# Nanobody interface changes against sulfur reduction protein DsrE

A glutamine at the end of a helix, able both to donate and to accept hydrogen bonds, stood out at the modelled binding site on sulfur reduction protein DsrE from Oscillospiraceae. Beside its helix lay a glycine-containing loop that led into a strand. All structures and outcomes were computed rather than measured, with each change judged by the quality of the predicted interface.

Target sequence: MKVLYHVDQVEAWQLAAGNALNMEEYCRREEVPCQMEIVANGPAVKGLVEPAAPYLSALAELAQGGTVVAACQNALRANQIDPQRLPGFVRVVPAGVVEIAQRQEEGFSYIKP

Starting nanobody: QVQLQESGGGLVQPGGSLRLSCTASESLLRIFLMGWYRQISGKERELVARILTVDGRADYSDSVKGRFTITRDNTKNTVYLQMNSLKRGDTAVYYCNAQRYYRGERENIWGQGTQVTVSS

Backbone model:
Amino acid sequence: MKVLYHVDQVEAWQLAAGNALNMEEYCRREEVPCQMEIVANGPAVKGLVEPAAPYLSALAELAQGGTVVAACQNALRANQIDPQRLPGFVRVVPAGVVEIAQRQEEGFSYIKP
Amino acid sequence: QVQLQESGGGLVQPGGSLRLSCTASESLLRIFLMGWYRQISGKERELVARILTVDGRADYSDSVKGRFTITRDNTKNTVYLQMNSLKRGDTAVYYCNAQRYYRGERENIWGQGTQVTVSS
Repeated sequence: MKVLYHVDQVEAWQLAAGNALNMEEYCRREEVPCQMEIVANGPAVKGLVEPAAPYLSALAELAQGGTVVAACQNALRANQIDPQRLPGFVRVVPAGVVEIAQRQEEGFSYIKP
Repeated sequence: QVQLQESGGGLVQPGGSLRLSCTASESLLRIFLMGWYRQISGKERELVARILTVDGRADYSDSVKGRFTITRDNTKNTVYLQMNSLKRGDTAVYYCNAQRYYRGERENIWGQGTQVTVSS
């Protein structure tokens, strides 16, 4: 099971995190391999530097389980976010759209919550 | 680069307690996982306990569950491992570990290790 979640709005983070947790649980219960990535671009990167955001604990749990949480460097720059403000589980990638395309070339299913 | 300073090891009798400390040179907010691994002589390094720095949720190996407790203090950039009801089989070198992404790469950062010896 290879799944890519694309988050481009701050409002979608709660649903994206919940969907990813549900997928992780399905894969664990059914004993199928699970490979997930969440890619944030556009305004969504602002949601990764919201210290009280309720979905951050879910994202950290997902990252502990091997899910990649990626933030687009171009989006961070456009939103004036220093990458050092990101939680330690966030991987900075050069361009979010390139990351999304590459994962789909590797067989990841695309989900936009 | 993050540095880890460990303390609290030593010699203890079976049934005794020890508390290990690990202080990071950077904010725990920039690290997402911290924890303890141990290496029993002649064996591979194994997970003991780890903690998510964002909310304090912890995960334990089966061999220490109910006896060891991991906690963190984000204001001191420190993680603690309280080890109770120690057994001779807990004798090992204990390594603090921290994990984060830095410049797009997953980093695994290790302390130098501290000896815990359980012996009568």

Residues were numbered sequentially along each chain, not by an antibody scheme. Each mutant was made from, and compared with, the best design so far, termed the parent sequence.

## R30→Y + R57→N + G104→W

R30→Y + R57→N + G104→W gave a large predicted loss. In the parent sequence, binder R30 hydrogen-bonded to target Q84, R57 formed a salt bridge with target E61, and the G104 backbone bonded to target R91. Lost charge or added bulk may have been responsible, but the mutant could not be placed reliably on the target.

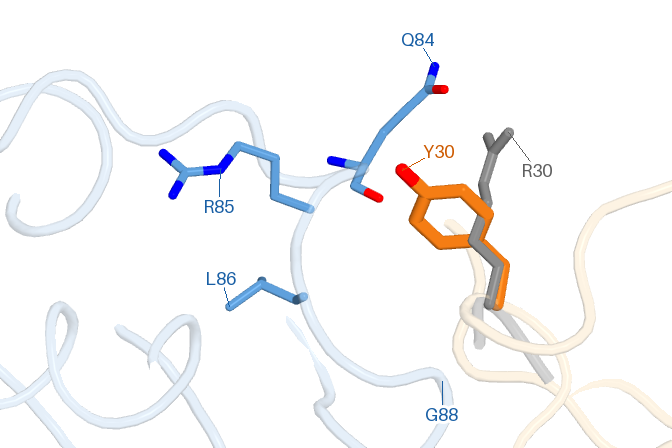
R30→Y overlaid on the parent pose near target Q84 and R85, with the old side chain gray, the new one orange and target residues blue. In every panel, a dashed line is a polar contact in that particular model; the text goes by what most predictions agree on, which may be fewer bonds.

## L29→N + R50→F

L29→N + R50→F scored far below the parent sequence. Binder L29 had grazed the target loop at L86 to G88, while R50 had rested against target Q64. A rigid phenyl ring may suit that polar amide less well than flexible arginine, although the new contacts were uncertain.

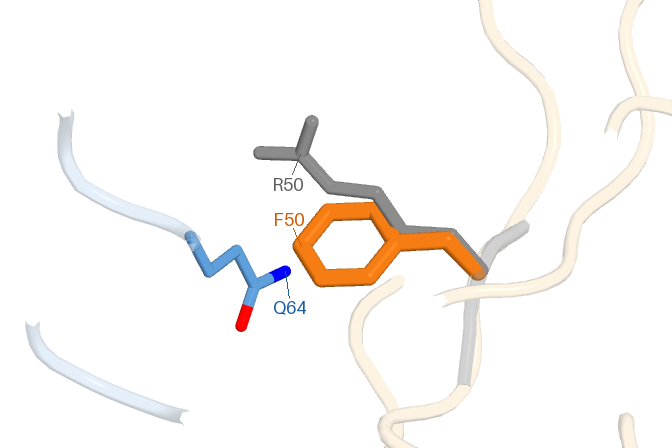
R50→F overlaid on the parent pose beside target Q64.

## L29→K + I31→V

L29→K + I31→V was expected to reduce affinity sharply. Both original binder residues had only brushed the target loop around G88. Such light contacts did not explain the loss, and no dependable complex emerged.

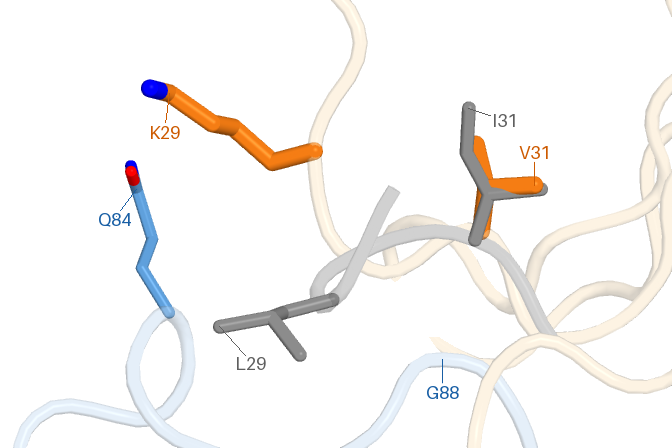
L29→K + I31→V overlaid on the parent pose near target Q84 and G88.

## I31→E + L52→I + D55→H

I31→E + L52→I + D55→H made a much poorer predicted binder. Binder L52 had lain against target A60, E61 and Q64, and D55 had hydrogen-bonded to target S57. Altered shapes along this helix, or a new charge near target G88, may have interfered; the binding mode was unresolved.

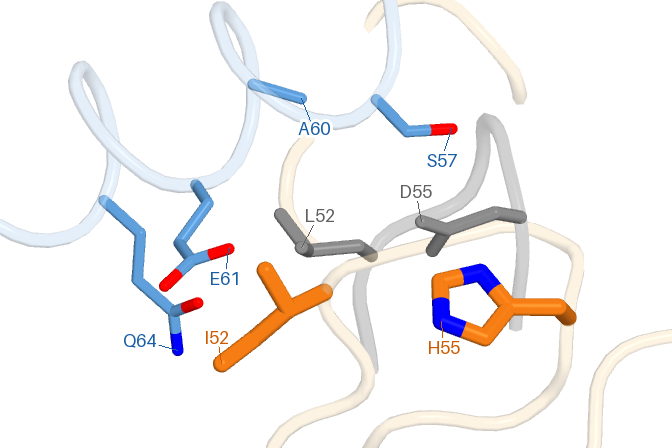
L52→I + D55→H overlaid on the parent pose near target S57, A60, E61 and Q64.

## F32→A + D55→T + R57→K

F32→A + D55→T + R57→K scored below the parent sequence. Binder F32 had bridged the target helix (A63, Q64) and loop (G88, F89), a span that alanine could hardly fill. Threonine and lysine could in principle preserve the polar contacts with target S57 and E61, making the missing ring a plausible cause, though the model was too uncertain to confirm it.

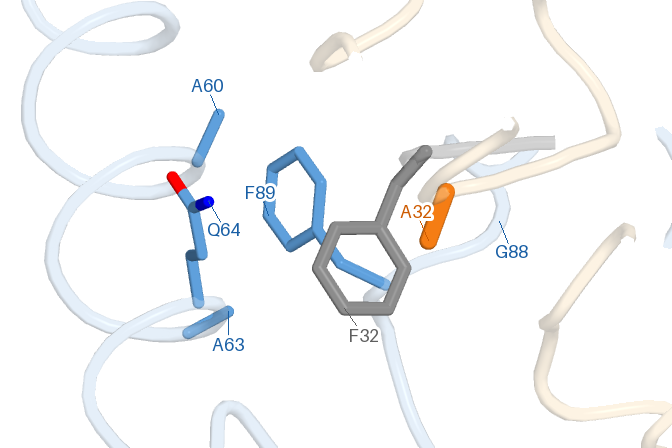
F32→A near target A63, Q64, G88 and F89.

## F32→W + V54→L

F32→W + V54→L brought a predicted loss. The larger indole may have fitted poorly where binder F32 had sat between the target helix and loop, whereas V54 had only skimmed target L56, S57 and A60. Neither new side chain could be located with confidence.

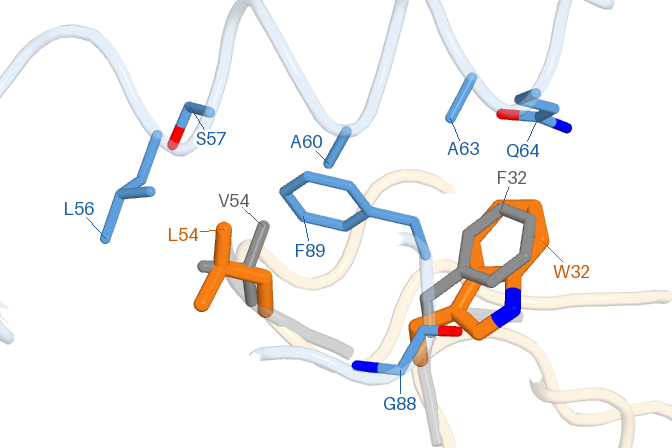
F32→W + V54→L near target L56, A60, Q64 and F89.

## L29→F + R30→K

L29→F + R30→K was expected to reduce affinity. Binder L29 had made little contact, but R30 had both leaned on and hydrogen-bonded to target Q84. Lysine kept the charge without arginine's broad guanidinium group, which may have mattered, although no reliable arrangement was obtained.

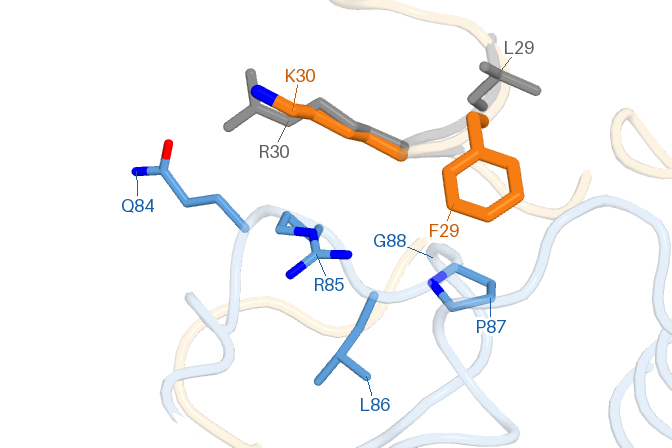
L29→F + R30→K beside target residues Q84 to G88.

## F32→Y + L33→F + D59→E

F32→Y + L33→F + D59→E scored far below the parent sequence. Binder F32 and L33 had pressed against target Q64, with D59 at its fringe. Enlarging all three may have crowded the glutamine, but the mutant's position remained uncertain.

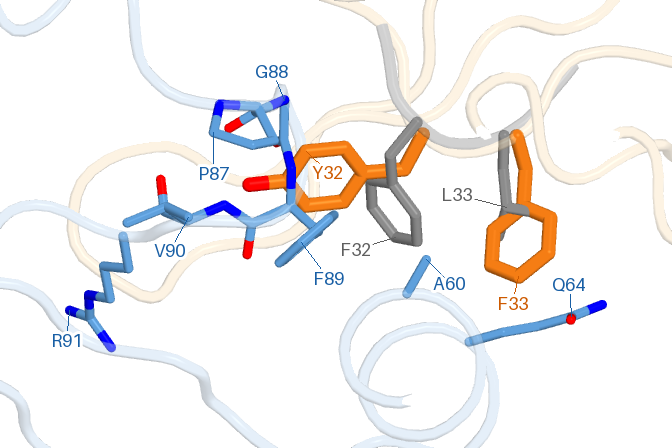
F32→Y + L33→F overlaid on the parent pose near target Q64, G88 and F89.

## R30→I + F32→I + L33→Q

R30→I + F32→I + L33→Q produced a large predicted loss. The binder gave up its hydrogen-bonding side chain at target Q84, its ring between helix and loop, and its nonpolar contact with target Q64. Any of these could have contributed, and no trustworthy complex was modelled.

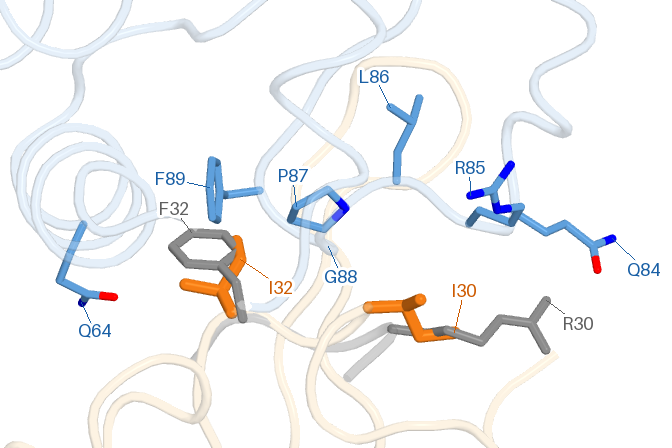
R30→I + F32→I near target Q64, Q84, G88 and F89.

## L33→V + R50→Q + D59→Q

L33→V + R50→Q + D59→Q was a poorer predicted binder. All three binder positions had bordered target Q64. The shorter side chains at 33 and 50 may have fallen short of it, though their contacts could not be established.

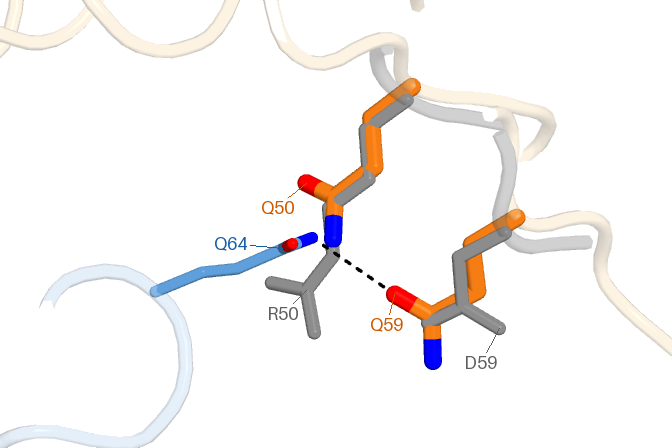
R50→Q + D59→Q beside target Q64.

## I31→F + F32→H + R100→Y

I31→F + F32→H + R100→Y was expected to reduce affinity greatly. Binder F32 and R100 had covered target G88, which I31 had just reached. New rings around this glycine, or the more polar histidine at 32, may have spoiled the fit; the prediction settled on no clear orientation.

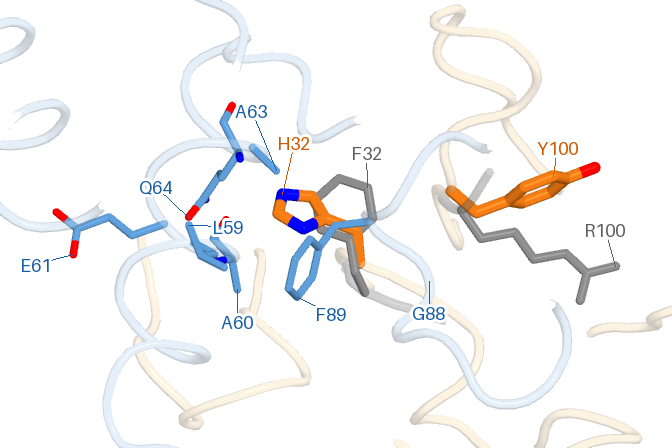
F32→H + R100→Y overlaid on the parent pose near target Q64, G88 and F89.

## I31→R + L52→V + D59→E

I31→R + L52→V + D59→E scored far below the parent sequence. Of these binder residues, only L52 had made substantial contact, along the target helix. Valine may have lacked the necessary reach, or arginine may have been unwelcome near target G88, but there was no reliable structure to consult.

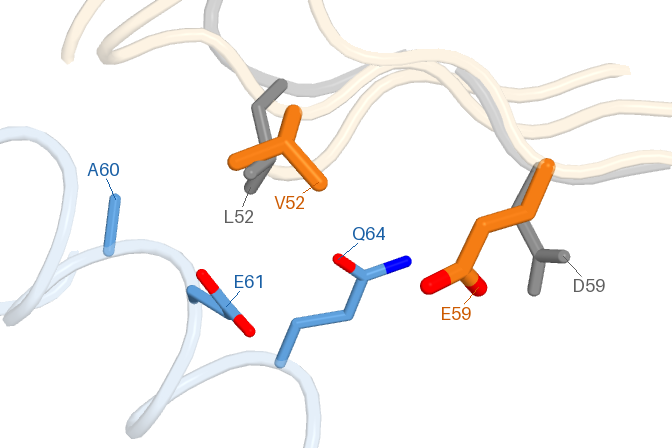
L52→V + D59→E overlaid on the parent pose near target A60, E61 and Q64.

## R30→N + L33→T + V54→M

R30→N + L33→T + V54→M made a much poorer predicted binder. Shortening binder residues 30 and 33 could have withdrawn them from target Q84 and Q64, respectively, while methionine added length near the helix. The resulting contacts were undetermined.

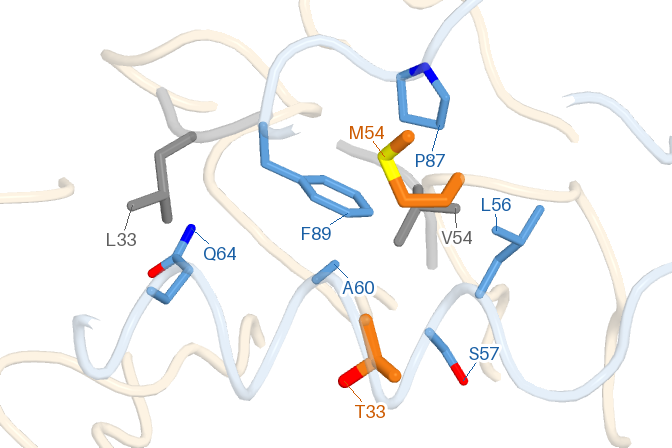
L33→T + V54→M near target L56, S57, A60 and Q64.

## F32→A + L33→V + R57→K

F32→A + L33→V + R57→K led to a large predicted loss. Trimming binder F32 and L33 together probably stripped much of the packing around target Q64, although the complex was poorly defined. The earlier mutant with D55→T in place of L33→V had lost less, consistent with a cost from V33, a benefit from T55, or both.

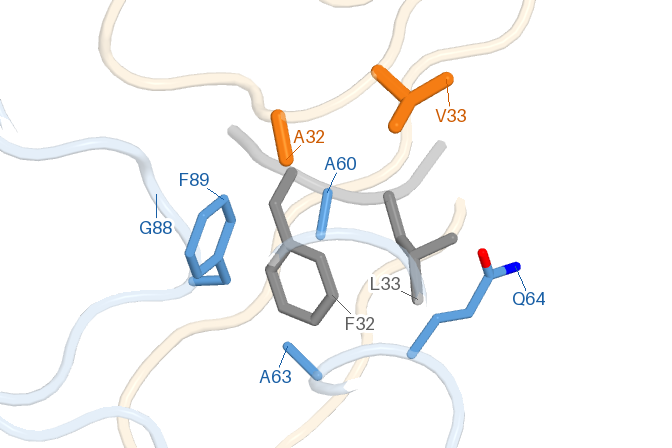
F32→A + L33→V near target A63, Q64, G88 and F89.

## L33→Q + D55→H + Y101→V

L33→Q + D55→H + Y101→V scored far below the parent sequence. Binder Y101 had lain across target F89, V90 and R91, its backbone bonded to that of G88. Valine probably covered less of this surface, and the other changes put contacts with target Q64 and S57 at risk. No convincing placement was found.

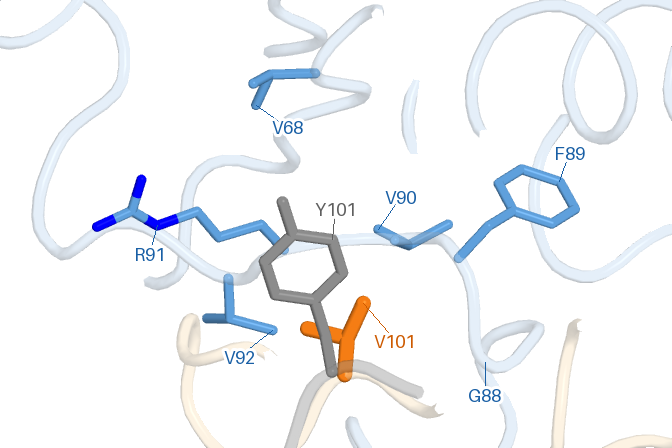
Y101→V overlaid on the parent pose beside target residues G88 to V92.

## V54→L + R57→K

V54→L + R57→K gave a predicted gain and became the parent sequence. Binder L54 now packed against target L56, which valine had scarcely reached. K57 kept the salt bridge to target E61 and also lay against that residue, although binder D55 now sat close to the like charge of E61.

Both changes had appeared in losing mutants that also replaced F32, suggesting that their companions caused those losses. Their separate contributions here were not isolated.

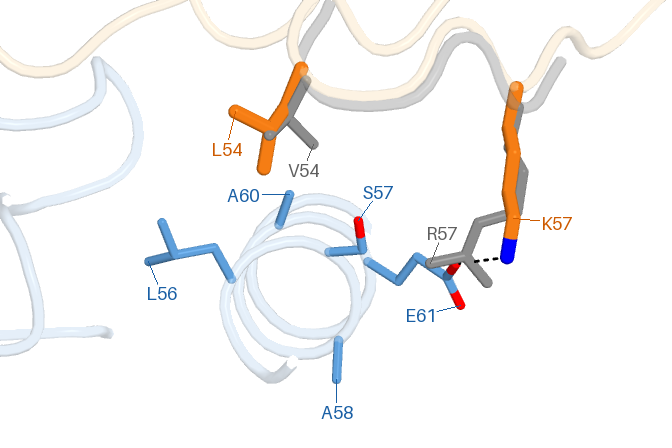
V54→L + R57→K near target L56, S57, A60 and E61.

## L29→S + D55→T + Y101→W

L29→S + D55→T + Y101→W was expected to enhance affinity and was carried forward. Binder S29 formed a main-chain hydrogen bond with the backbone of target G88. T55 exchanged the hydrogen bond to target S57 for packing and removed the negative charge near E61. W101 kept tyrosine's backbone bond to target G88 and laid a larger ring over F89, V90 and R91.

Elsewhere, binder F32 and L54 gained packing against target Q64 and A60, respectively, while binder L52 lost its packing with Q64 and K57 lost its salt bridge. Relief of repulsion, the new backbone bond or the broader ring may have outweighed these losses.

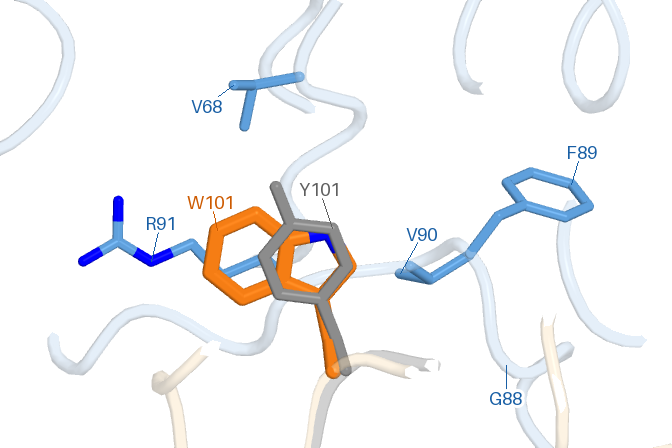
Y101→W beside target G88, F89, V90 and R91.

## S29→F + L52→N + T55→I

S29→F + L52→N + T55→I scored above the parent sequence and replaced it. Binder F29 retained the backbone bond to target G88 and added packing against P87, a common pairing of aromatic and proline rings. Where L52 had offered only nonpolar contact with target A60 and E61, N52 hydrogen-bonded to the A60 backbone and to Q64. I55 extended its predecessor's packing from target S57 to A60 and E61.

Binder K57 also regained its salt bridge and formed a backbone hydrogen bond with target Q64, while binder L54 shifted from target L56 to F89. Isoleucine may have taken over the helix packing as asparagine satisfied polar groups, but no change was tested alone.

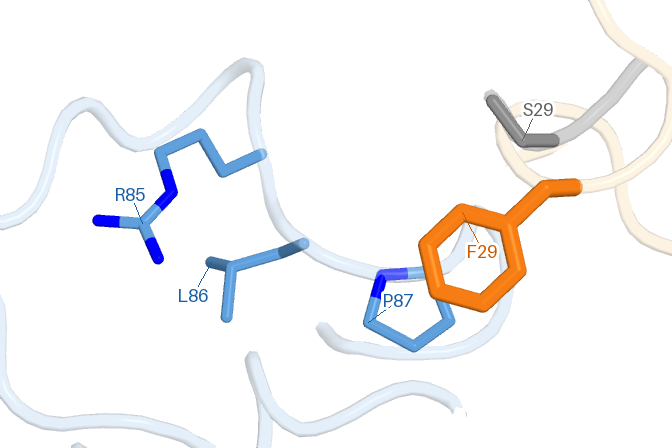
S29→F beside target R85, L86 and P87.

## L33→R + L54→V

L33→R + L54→V caused a large predicted loss and was not retained. Binder L33 had packed against target Q64, whereas R33 made only glancing contact with A63 and Q64. V54 still met target F89 and also reached A60. Binder N52 lost its packing with target Q64, K57 its backbone bond there, and I55 its packing with target A60. The long, charged arginine may have loosened this network, although a role for valine could not be excluded.

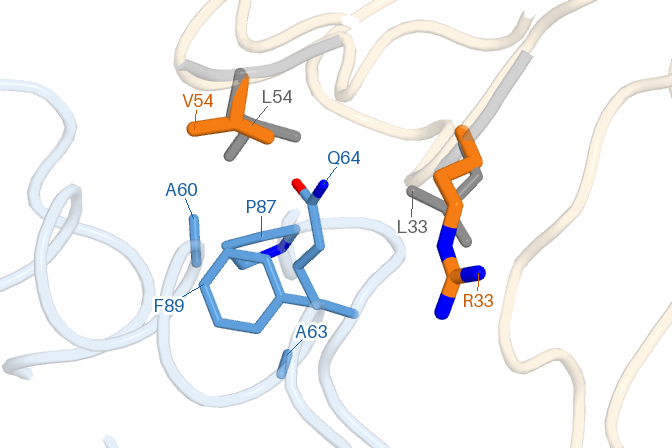
L33→R + L54→V near target A60, A63, Q64 and F89.

## The final design and the preferences of the site

The best design carried L29→F + L52→N + V54→L + D55→I + R57→K + Y101→W. It scored far above the starting nanobody, and its interface was predicted with confidence.

Final sequence: QVQLQESGGGLVQPGGSLRLSCTASESLFRIFLMGWYRQISGKERELVARINTLIGKADYSDSVKGRFTITRDNTKNTVYLQMNSLKRGDTAVYYCNAQRWYRGERENIWGQGTQVTVSS

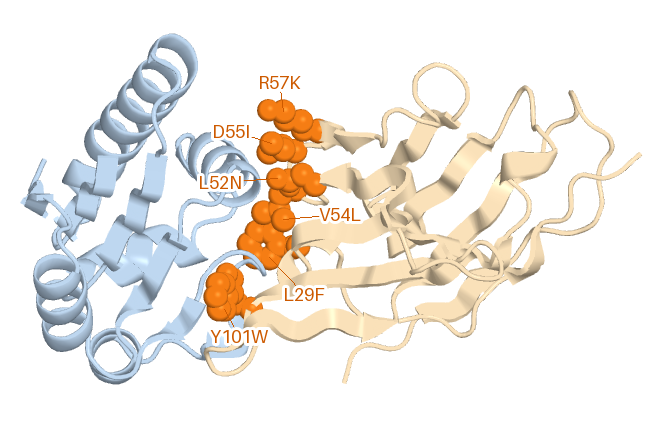
The final complex, with the target pale blue, the binder pale orange and side chains that differ from the start as orange spheres.

The predictions favored a binder that held the target helix and loop together, with F32 bridging them. On the loop side, they favored aromatic residues at binder positions 29 and 101, covering target P87 and F89 to R91 while their backbones bonded to G88. Binder R30 against target Q84, R100 against G88 and G104 against R91 completed that side. On the helix, they favored surrounding target Q64 with nonpolar L33 and hydrogen-bonding N52 and D59, alongside aliphatic side chains at binder positions 54 and 55 and a positive residue at 57 for target E61.

The predictions disfavored every mutant that replaced binder R30, I31, F32, L33, R50 or D59, although these changes always came with others. They also suggested avoiding a negative charge beside target E61 and any change that crowded or loosened the packing around target Q64.